The target is the At1g61320/AtMIF1 LRR domain-containing protein from Paniceae.

Target sequence: MLTLQFPSRLQVSRVLQHSEKFAGLKEMTLCILTYWKRRIRFVALVLKAAPLVETLKLKVQGYLRQKELNIRWPQNFTATSLRTFSIEGFGGESELVQLFFFLLRRSPVLKTLIIDTARVKYLRLGEWEIKRSEYAMRRNFAREVAQTRLAPNVPSAVKPSIM

Starting minibinder: MSENEVEIYYQDGSELKKLVFKNAEELAKNALIIKFKNDGKTKWYLLVLSSGRIYEITEEDAEKILKIASKLQ

This is the structural model for those sequences.
């Protein structure tokens, strides 16, 4: 099993040098299509660079056959303003489960969690193909993962929605 | 100059400048597209993971990156 560390000090430093561009921005969408398992650890870094973000939508092209990765998440991270976390393309993959627990434990004001198991495939700007029926069996597995592994660990103050 | 190079334009103050990737795979592995929406206005950013640098890009270039990346999985 390959273990991925948090981004290097140089990458962190350079991203944080741009934090003023993100100051005051409250709604953010991260579009992570290919190679998302290796790149999903950067969600924490981007949130650190945009500390006032209240709504995060993550789009991944899930249901991919890639090797399971063990991600070491940063220990000194808090998403102090994050109220809504939405993930589209949740396929039940371990890396997404890891991200879920990381954000749940580090988002003190979180109120809404939206987990959409529909497969997301990019068609064009502003339009994403959502194949809700085509992958029914895979979606049932992903929903089961969300319902059995994620939902029981959601604090009472957080309203989960699993689709 | 490679014929497989991918060119992405970004805003640097009042100037539109060019960022060049060696090929589509290098682009797809390193480009993280960030969309911000505030009060109906949308801005697009490109985070290049290898360098940690963030560029403001056009909606058209964000689409170009997403289209290229979607084909490589």
């Amino acid at each position: 099993m390959l273990t991925l560390q948090f981004p290097s000090r140089l990458q962190v430093s350079r991203v944080l040098q741009h934090s003023e561009k993100f100051a005051g921005l409250k709604e953010m969408t991260l579009c992570i299509l290919t190679y998302w398992k290796r790149r999903i650890r950067f969600v924490a870094l981007v949130l650190k660079a945009a500390p006032l973000v209240e709504t995060l939508k993550l789009k991944v092209q899930g249901y991919l056959r890639q090797k399971e990765l063990n991600i070491r998440w940063p220990q000194n991270f808090t998403a102090t303003s994050l109220r809504t976390f939405s993930i589209e393309g949740f396929g039940g993959e371990s890396e997404l489960v890891q991200l879920f627990f990381f954000l749940l434990r580090r988002s003190p004001v979180l109120k809404t969690l939206i987990i959409d198991t529909a497969r997301v495939k990019y068609l064009r700007l502003g339009e994403w193909e959502i194949k809700r029926s085509e992958y029914a069996m895979r979606r049932n597995f992903a929903r089961e993962v969300a319902q059995t592994r994620l939902a029981p660990n959601v604090p009472s103050a957080v309203k989960p929605s699993i689709m | 100059m490679s014929e497989n190079e991918v060119e992405i334009y970004y805003q640097d103050g009042s100037e539109l400048k060019k960022l060049v990737f060696k090929n589509a795979e290098e682009l797809a592995k390193n480009a993280l597209i960030i969309k911000f929406k505030n009060d109906g206005k949308t801005k697009w950013y490109l985070l290049v993971l290898s360098s940690g640098r963030i560029y403001e890009i056009t909606e058209e270039d964000a689409e170009k990156i997403l289209k290229i990346a979607s084909k490589l999985q």

Every structure and outcome described here is a computational prediction, not a measurement.

## Mutant 1: positions 28, 54 and 59

With leucine in place of Ala28, valine in place of Ile54 and lysine in place of Glu59, the binder ranks worse than the starting design. The shorter Val54 still touches target His18 and Phe22 but misses Val15, and Lys59 gives up target Leu125. These losses may outweigh Leu28's new backbone hydrogen bond to target Arg39. Swaps carry forward only when a mutant ranks better, so these are dropped.

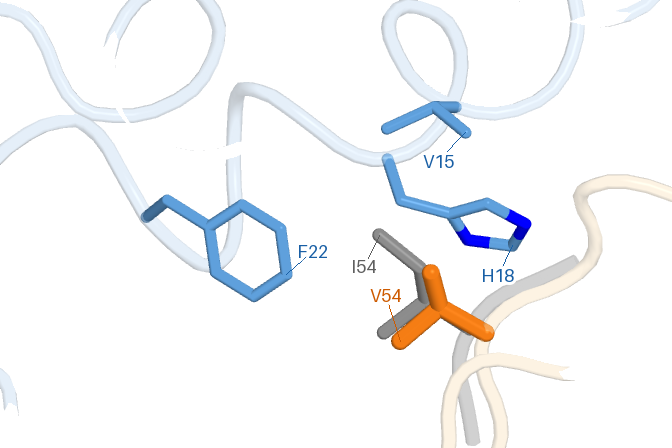
Valine (orange) in place of Ile54 (gray), with target Val15, His18 and Phe22 in blue. In every panel, a dashed line is a polar contact in that particular model; only those that persist from model to model count as bonds in the text.

## Mutant 2: positions 37 and 63

Valine in place of Lys37 and leucine in place of Glu63 rank far worse. Val37 keeps the backbone pairing with target Glu27, while position 63 trades target Leu125 for Tyr122. Elsewhere, contacts with target Phe22, Tyr35 and Val46 disappear as others form, leaving no clear cause for so large a drop.

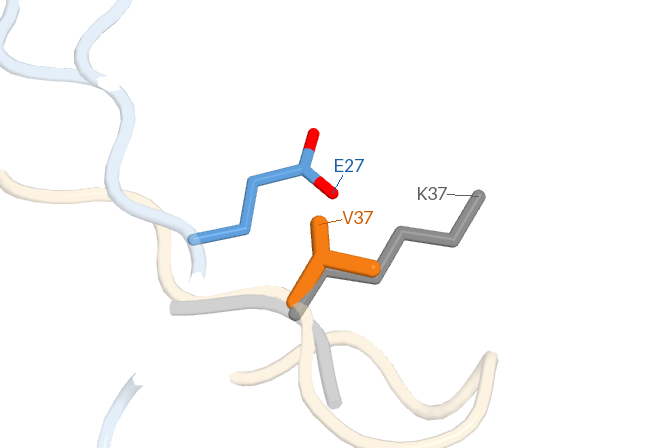
Valine in place of Lys37, beside target Glu27.

## Mutant 3: positions 32, 47 and 50

This mutant has methionine in place of Leu32, valine in place of Leu47 and asparagine in place of Ser50, and ranks far worse. The leucines lay against target Ile32 and Val15, respectively. Reshaping both may spoil the hydrophobic fit, but the predicted complex is too uncertain to show new contacts.

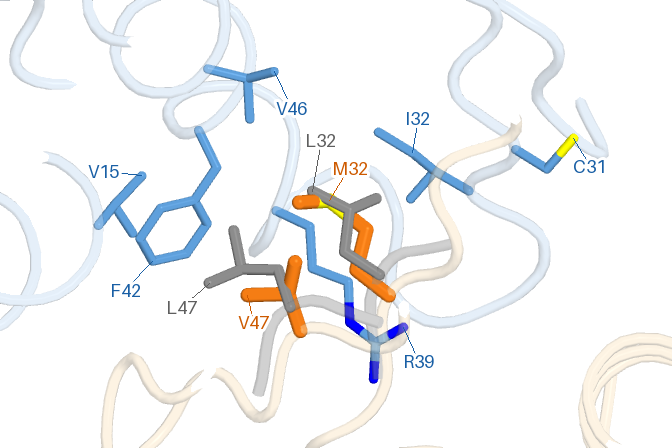
Methionine in place of Leu32 and valine in place of Leu47, near target Val15, Ile32 and Phe42.

## Mutant 4: positions 32, 45 and 54

Isoleucine in place of Leu32, phenylalanine in place of Tyr45 and tyrosine in place of Ile54 leave the ranking about level. Position 32 keeps its contact, and the ring at 45 shifts from target Phe22 to Lys21. Tyr54 gains a hydrogen bond to target Ser19 but leaves Val15 and His18. Gains and losses appear to cancel.

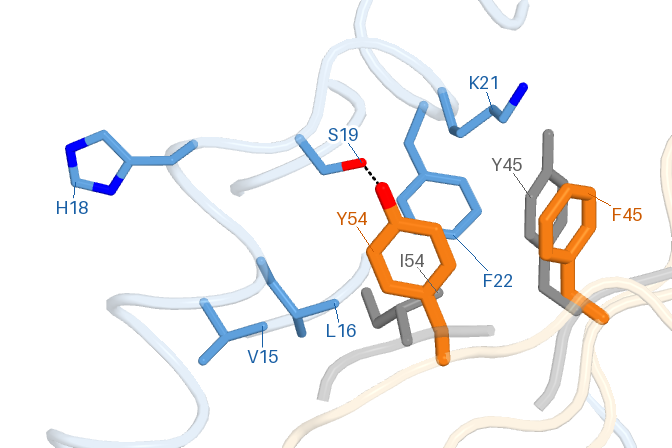
Tyrosine in place of Ile54 and phenylalanine in place of Tyr45, near target Ser19, Lys21 and Phe22.

## Mutant 5: positions 30, 31 and 53

With aspartate in place of Asn30, threonine in place of Ala31 and glutamate in place of Arg53, the binder ranks better and becomes the best design so far. Arg53 held a positive charge near the target's equally positive Arg14. Glu53 instead forms a salt bridge with it and a hydrogen bond to target His18. Turning repulsion into attraction is the likeliest explanation, though the swap is not tested alone. Asp30 makes no lasting contact, and Thr31 retains a backbone hydrogen bond to target Arg39.

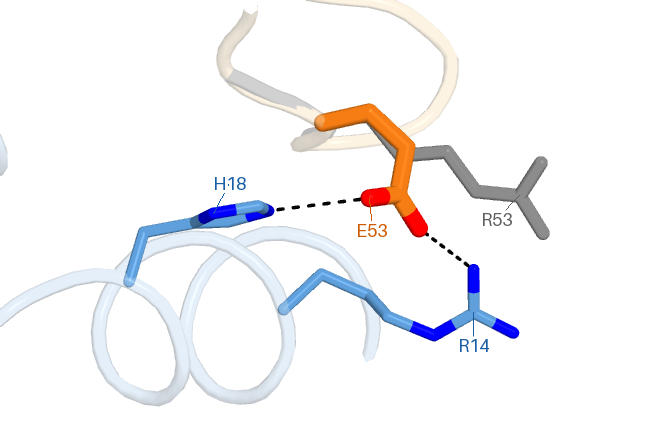
Glutamate in place of Arg53, with target Arg14 and His18.

## Mutant 6: positions 36 and 73

Valine in place of Phe36 and asparagine in place of Gln73 rank better, and both carry forward. Val36 touches the same target residues as the larger ring did: Phe22, Leu25 and Met28. Valine favors β-strands, so it may suit this strand while still covering the hydrophobic patch. Position 73 only grazes the target in either form.

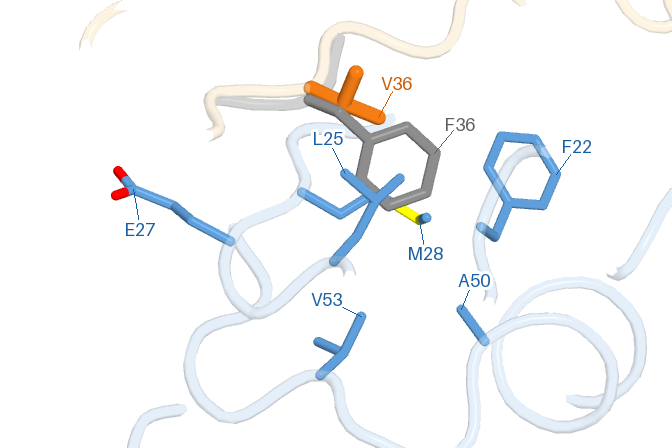
Valine in place of Phe36, near target Phe22, Leu25 and Met28.

## Mutant 7: positions 32 and 54

Given isoleucine in place of Leu32 and valine in place of Ile54, the binder ranks about the same as the best design so far. Position 32 still meets target Ile32. Val54 keeps target His18 and Phe22 and adds Lys21, while binder Val36 loses Phe22. These conservative swaps seem to be tolerated together.

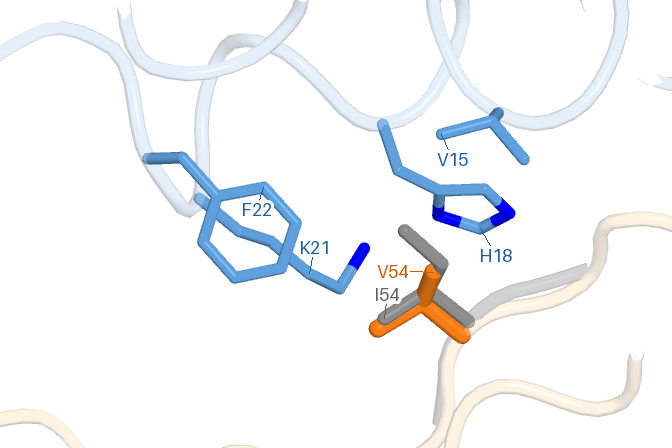
Valine in place of Ile54, with target His18, Lys21 and Phe22.

## Mutant 8: positions 25, 69 and 73

Lysine in place of Glu25, valine in place of Ala69 and glutamine in place of Asn73 give a mutant that ranks far worse. Position 25 stays against target Tyr35 despite its reversed charge, Val69 makes firmer contact with target Leu33, and position 73 remains peripheral. The contacts do not explain the drop.

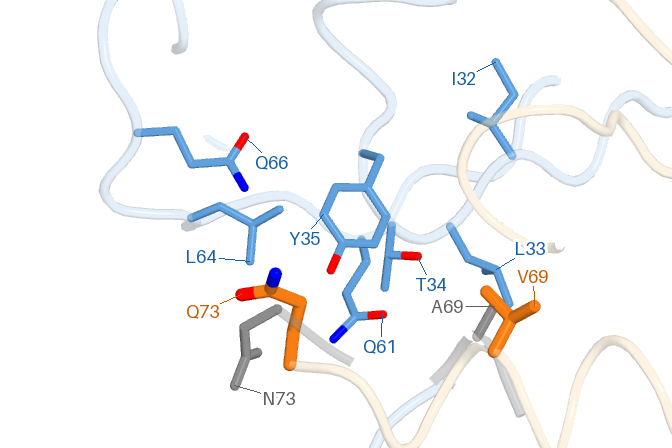
Glutamine in place of Asn73 and valine in place of Ala69, near target Leu33, Tyr35 and Gln61.

## Mutant 9: positions 15, 36 and 53

With lysine in place of Glu15, arginine in place of Val36 and arginine in place of Glu53, the design ranks far worse. No reliable binding arrangement emerges, but the old contacts suggest two problems. Arg36 brings a charge to a hydrophobic patch, and Arg53 removes the salt bridge to target Arg14. Glu15 had no stable contact to lose.

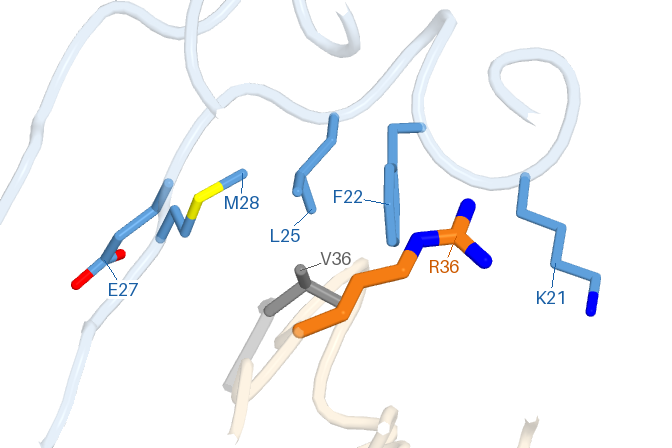
Arginine in place of Val36, with target Phe22, Leu25 and Met28.

## Mutant 10: positions 51, 66 and 69

Here the binder takes aspartate in place of Ser51, methionine in place of Leu66 and valine in place of Ala69. It ranks far worse. Asp51 gains a backbone hydrogen bond to target Arg14, Met66 keeps leucine's partners, and Val69 rests against target Leu33 and Thr34. The contacts offer no explanation, although sharing Val69 with mutant 8 hints that space there is limited.

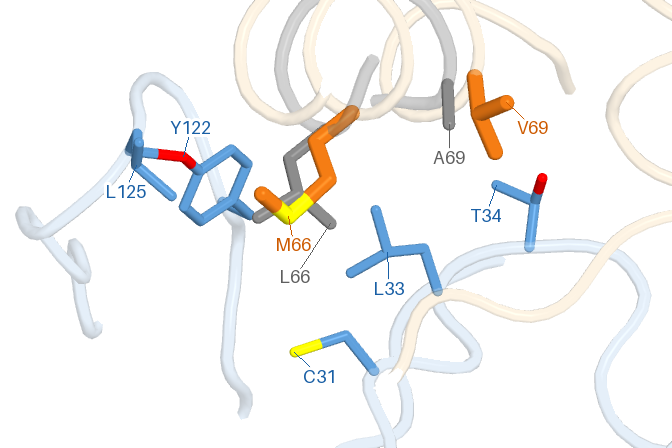
Methionine in place of Leu66 and valine in place of Ala69, near target Cys31, Leu33 and Tyr122.

## Mutant 11: positions 32, 49 and 66

Isoleucine in place of Leu32, serine in place of Leu49 and phenylalanine in place of Leu66 rank better, making this the best design so far. Binder Ile32 now reaches target Arg39 and Phe42 as well as Ile32. Ser49 keeps leucine's contacts, and neighboring Ser50 gains a backbone hydrogen bond to target Gln11. Phe66 covers target Cys31 and Leu33 but releases Tyr122. Isoleucine at 32 also appeared in two level mutants, so the gain may depend on the other swaps or on the combination.

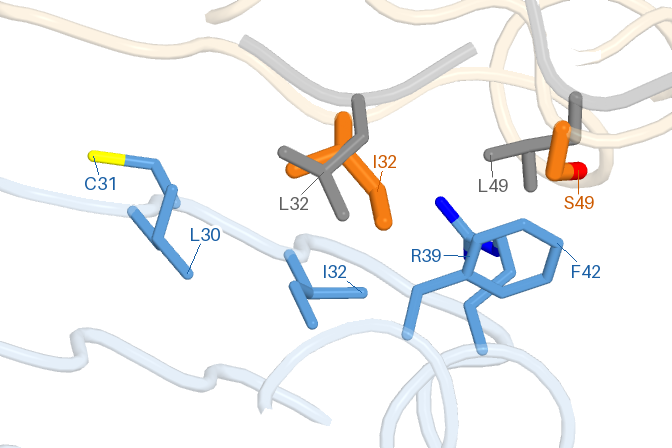
Isoleucine in place of Leu32 and serine in place of Leu49, with target Ile32, Arg39 and Phe42.

## Mutant 12: positions 49, 66 and 69

A mutant with glutamate in place of Ser49, leucine in place of Phe66 and threonine in place of Ala69 ranks worse. Glu49 adds a salt bridge to target Arg41, but binder Ser50 loses its bond to target Gln11. Positions 66 and 69 also lose target Cys31 and Leu33, respectively. The new charge pair apparently cannot compensate.

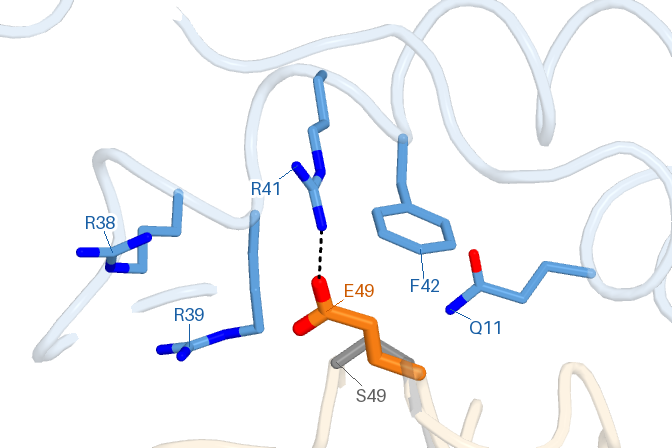
Glutamate in place of Ser49, near target Gln11, Arg41 and Phe42.

## Mutant 13: positions 30 and 53

Asparagine in place of Asp30 and arginine in place of Glu53, both starting residues, rank worse. Position 30 only brushes target Arg39 either way. Arg53 forfeits the bonds to target Arg14 and His18 and puts like charges together again, supporting the inference that glutamate suits this site.

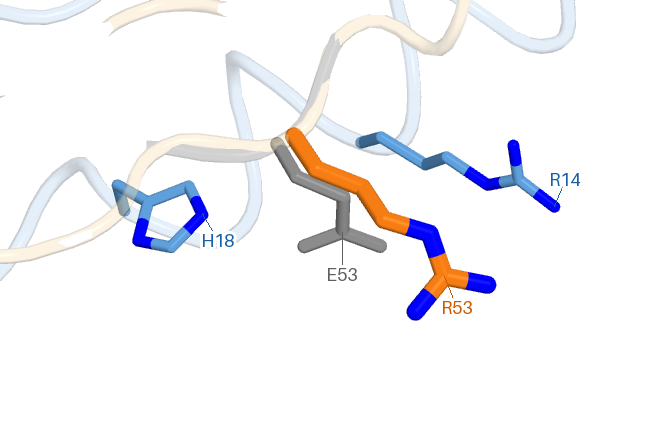
Arginine in place of Glu53, with target Arg14 and His18.

## Mutant 14: positions 28, 44 and 63

With glutamine in place of Ala28, phenylalanine in place of Trp44 and serine in place of Glu63, the binder ranks worse. Gln28 retains target Tyr35 and Arg39, Ser63 picks up target Leu125, and neither ring at 44 consistently meets the target. The contacts reveal no cause; the cost might lie in the binder's own fold.

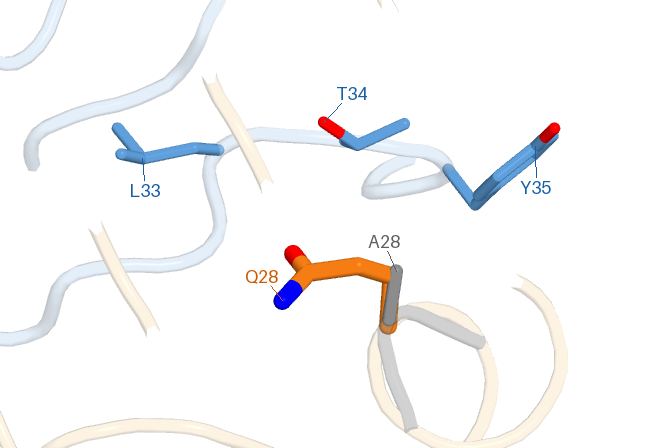
Glutamine in place of Ala28, near target Leu33, Thr34 and Tyr35.

## Mutant 15: positions 45 and 73

Histidine in place of Tyr45 and serine in place of Asn73 leave the ranking essentially unchanged. Histidine's ring lies against target Lys21 and Phe22, as tyrosine's did, and position 73 stays at the fringe. Preserved packing plausibly explains the tie, and neither swap is kept.

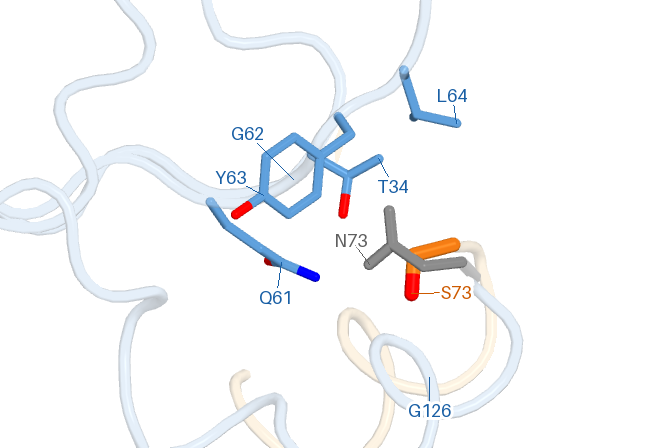
Serine in place of Asn73, near target Thr34, Gln61 and Leu64.

## Mutant 16: positions 28, 29 and 31

This mutant combines asparagine in place of Ala28, phenylalanine in place of Lys29 and valine in place of Thr31, and ranks worse. All three keep their backbone hydrogen bonds to target Arg39, and Asn28 adds target Thr34. Binder Glu25, however, no longer rests against target Tyr35, perhaps displaced by its bulkier neighbors.

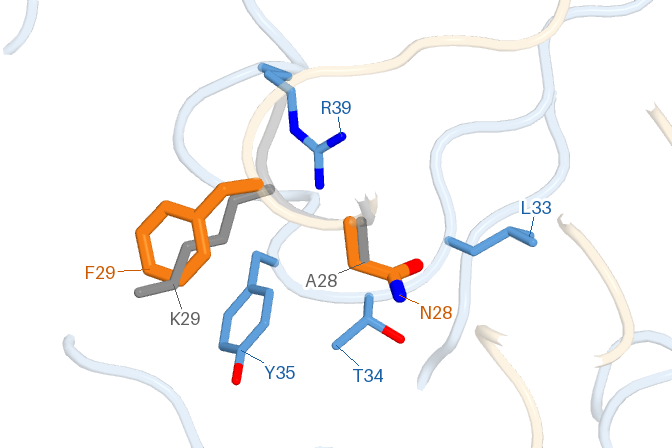
Asparagine in place of Ala28 and phenylalanine in place of Lys29, with target Thr34, Tyr35 and Arg39.

## Mutant 17: positions 45, 51 and 66

Aspartate in place of Tyr45, tyrosine in place of Ser51 and leucine in place of Phe66 rank far worse. The binder cannot be placed on the target with confidence. It loses one ring that lay against target Lys21 and Phe22 and another against Cys31 and Leu33, while a loop gains bulk. Any of these changes could contribute.

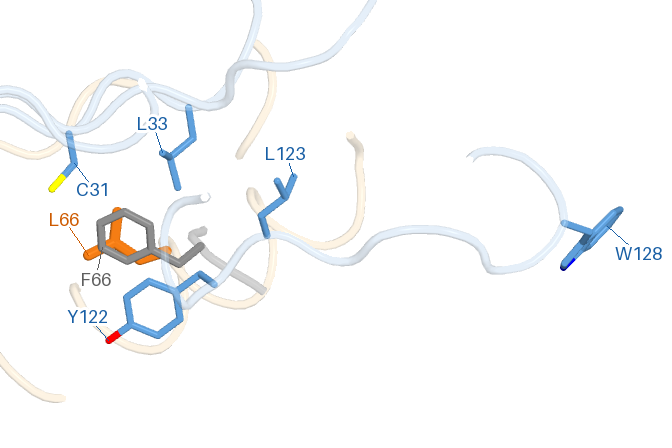
Leucine in place of Phe66, near target Cys31, Leu33 and Tyr122.

## What the predictions favor

The best design overall is mutant 11, which also carries the swaps from mutants 5 and 6. It ranks far better than the start, and its interface is predicted with confidence.

Final sequence: MSENEVEIYYQDGSELKKLVFKNAEELAKDTIIIKVKNDGKTKWYLLVSSSGEIYEITEEDAEKIFKIASKLN

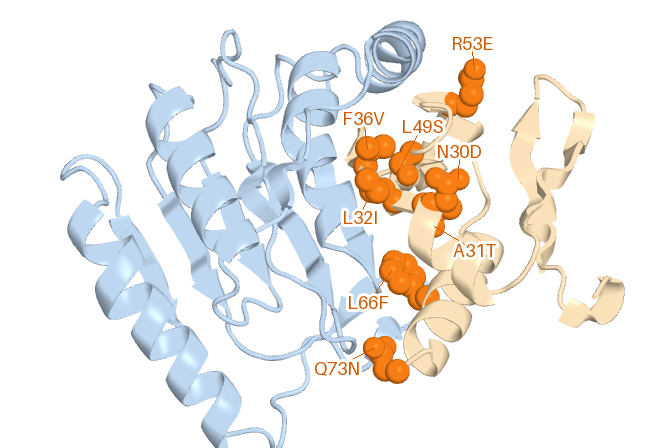
The final complex, with the target pale blue, the binder pale orange and side chains that differ from the start as orange spheres.

The predictions favor a binder strand that pairs with the target's, joining the backbones of binder Ile33 and Lys35 to target Cys31 and Thr29. Branched hydrophobic side chains suit this strand: isoleucine at 32 against target Ile32, Arg39 and Phe42, and Ile34 and Val36 over the target patch around Phe22 and Met28.

Nearby, they favor glutamate at 53 facing target Arg14 and His18, a hydrophobic residue at 54 and a ring at 45. Serines at 49 and 50 form backbone hydrogen bonds to target Gln11. On the binder's helices, Glu25, Ala28 and Lys29 meet target Tyr35, while phenylalanine at 66 and a small alanine at 69 cover target Leu33.

The predictions argue against arginine at 36 or 53, aspartate at 45, and valine or threonine at 69. Each was tried alongside other swaps, so these preferences remain inferences about predicted binding.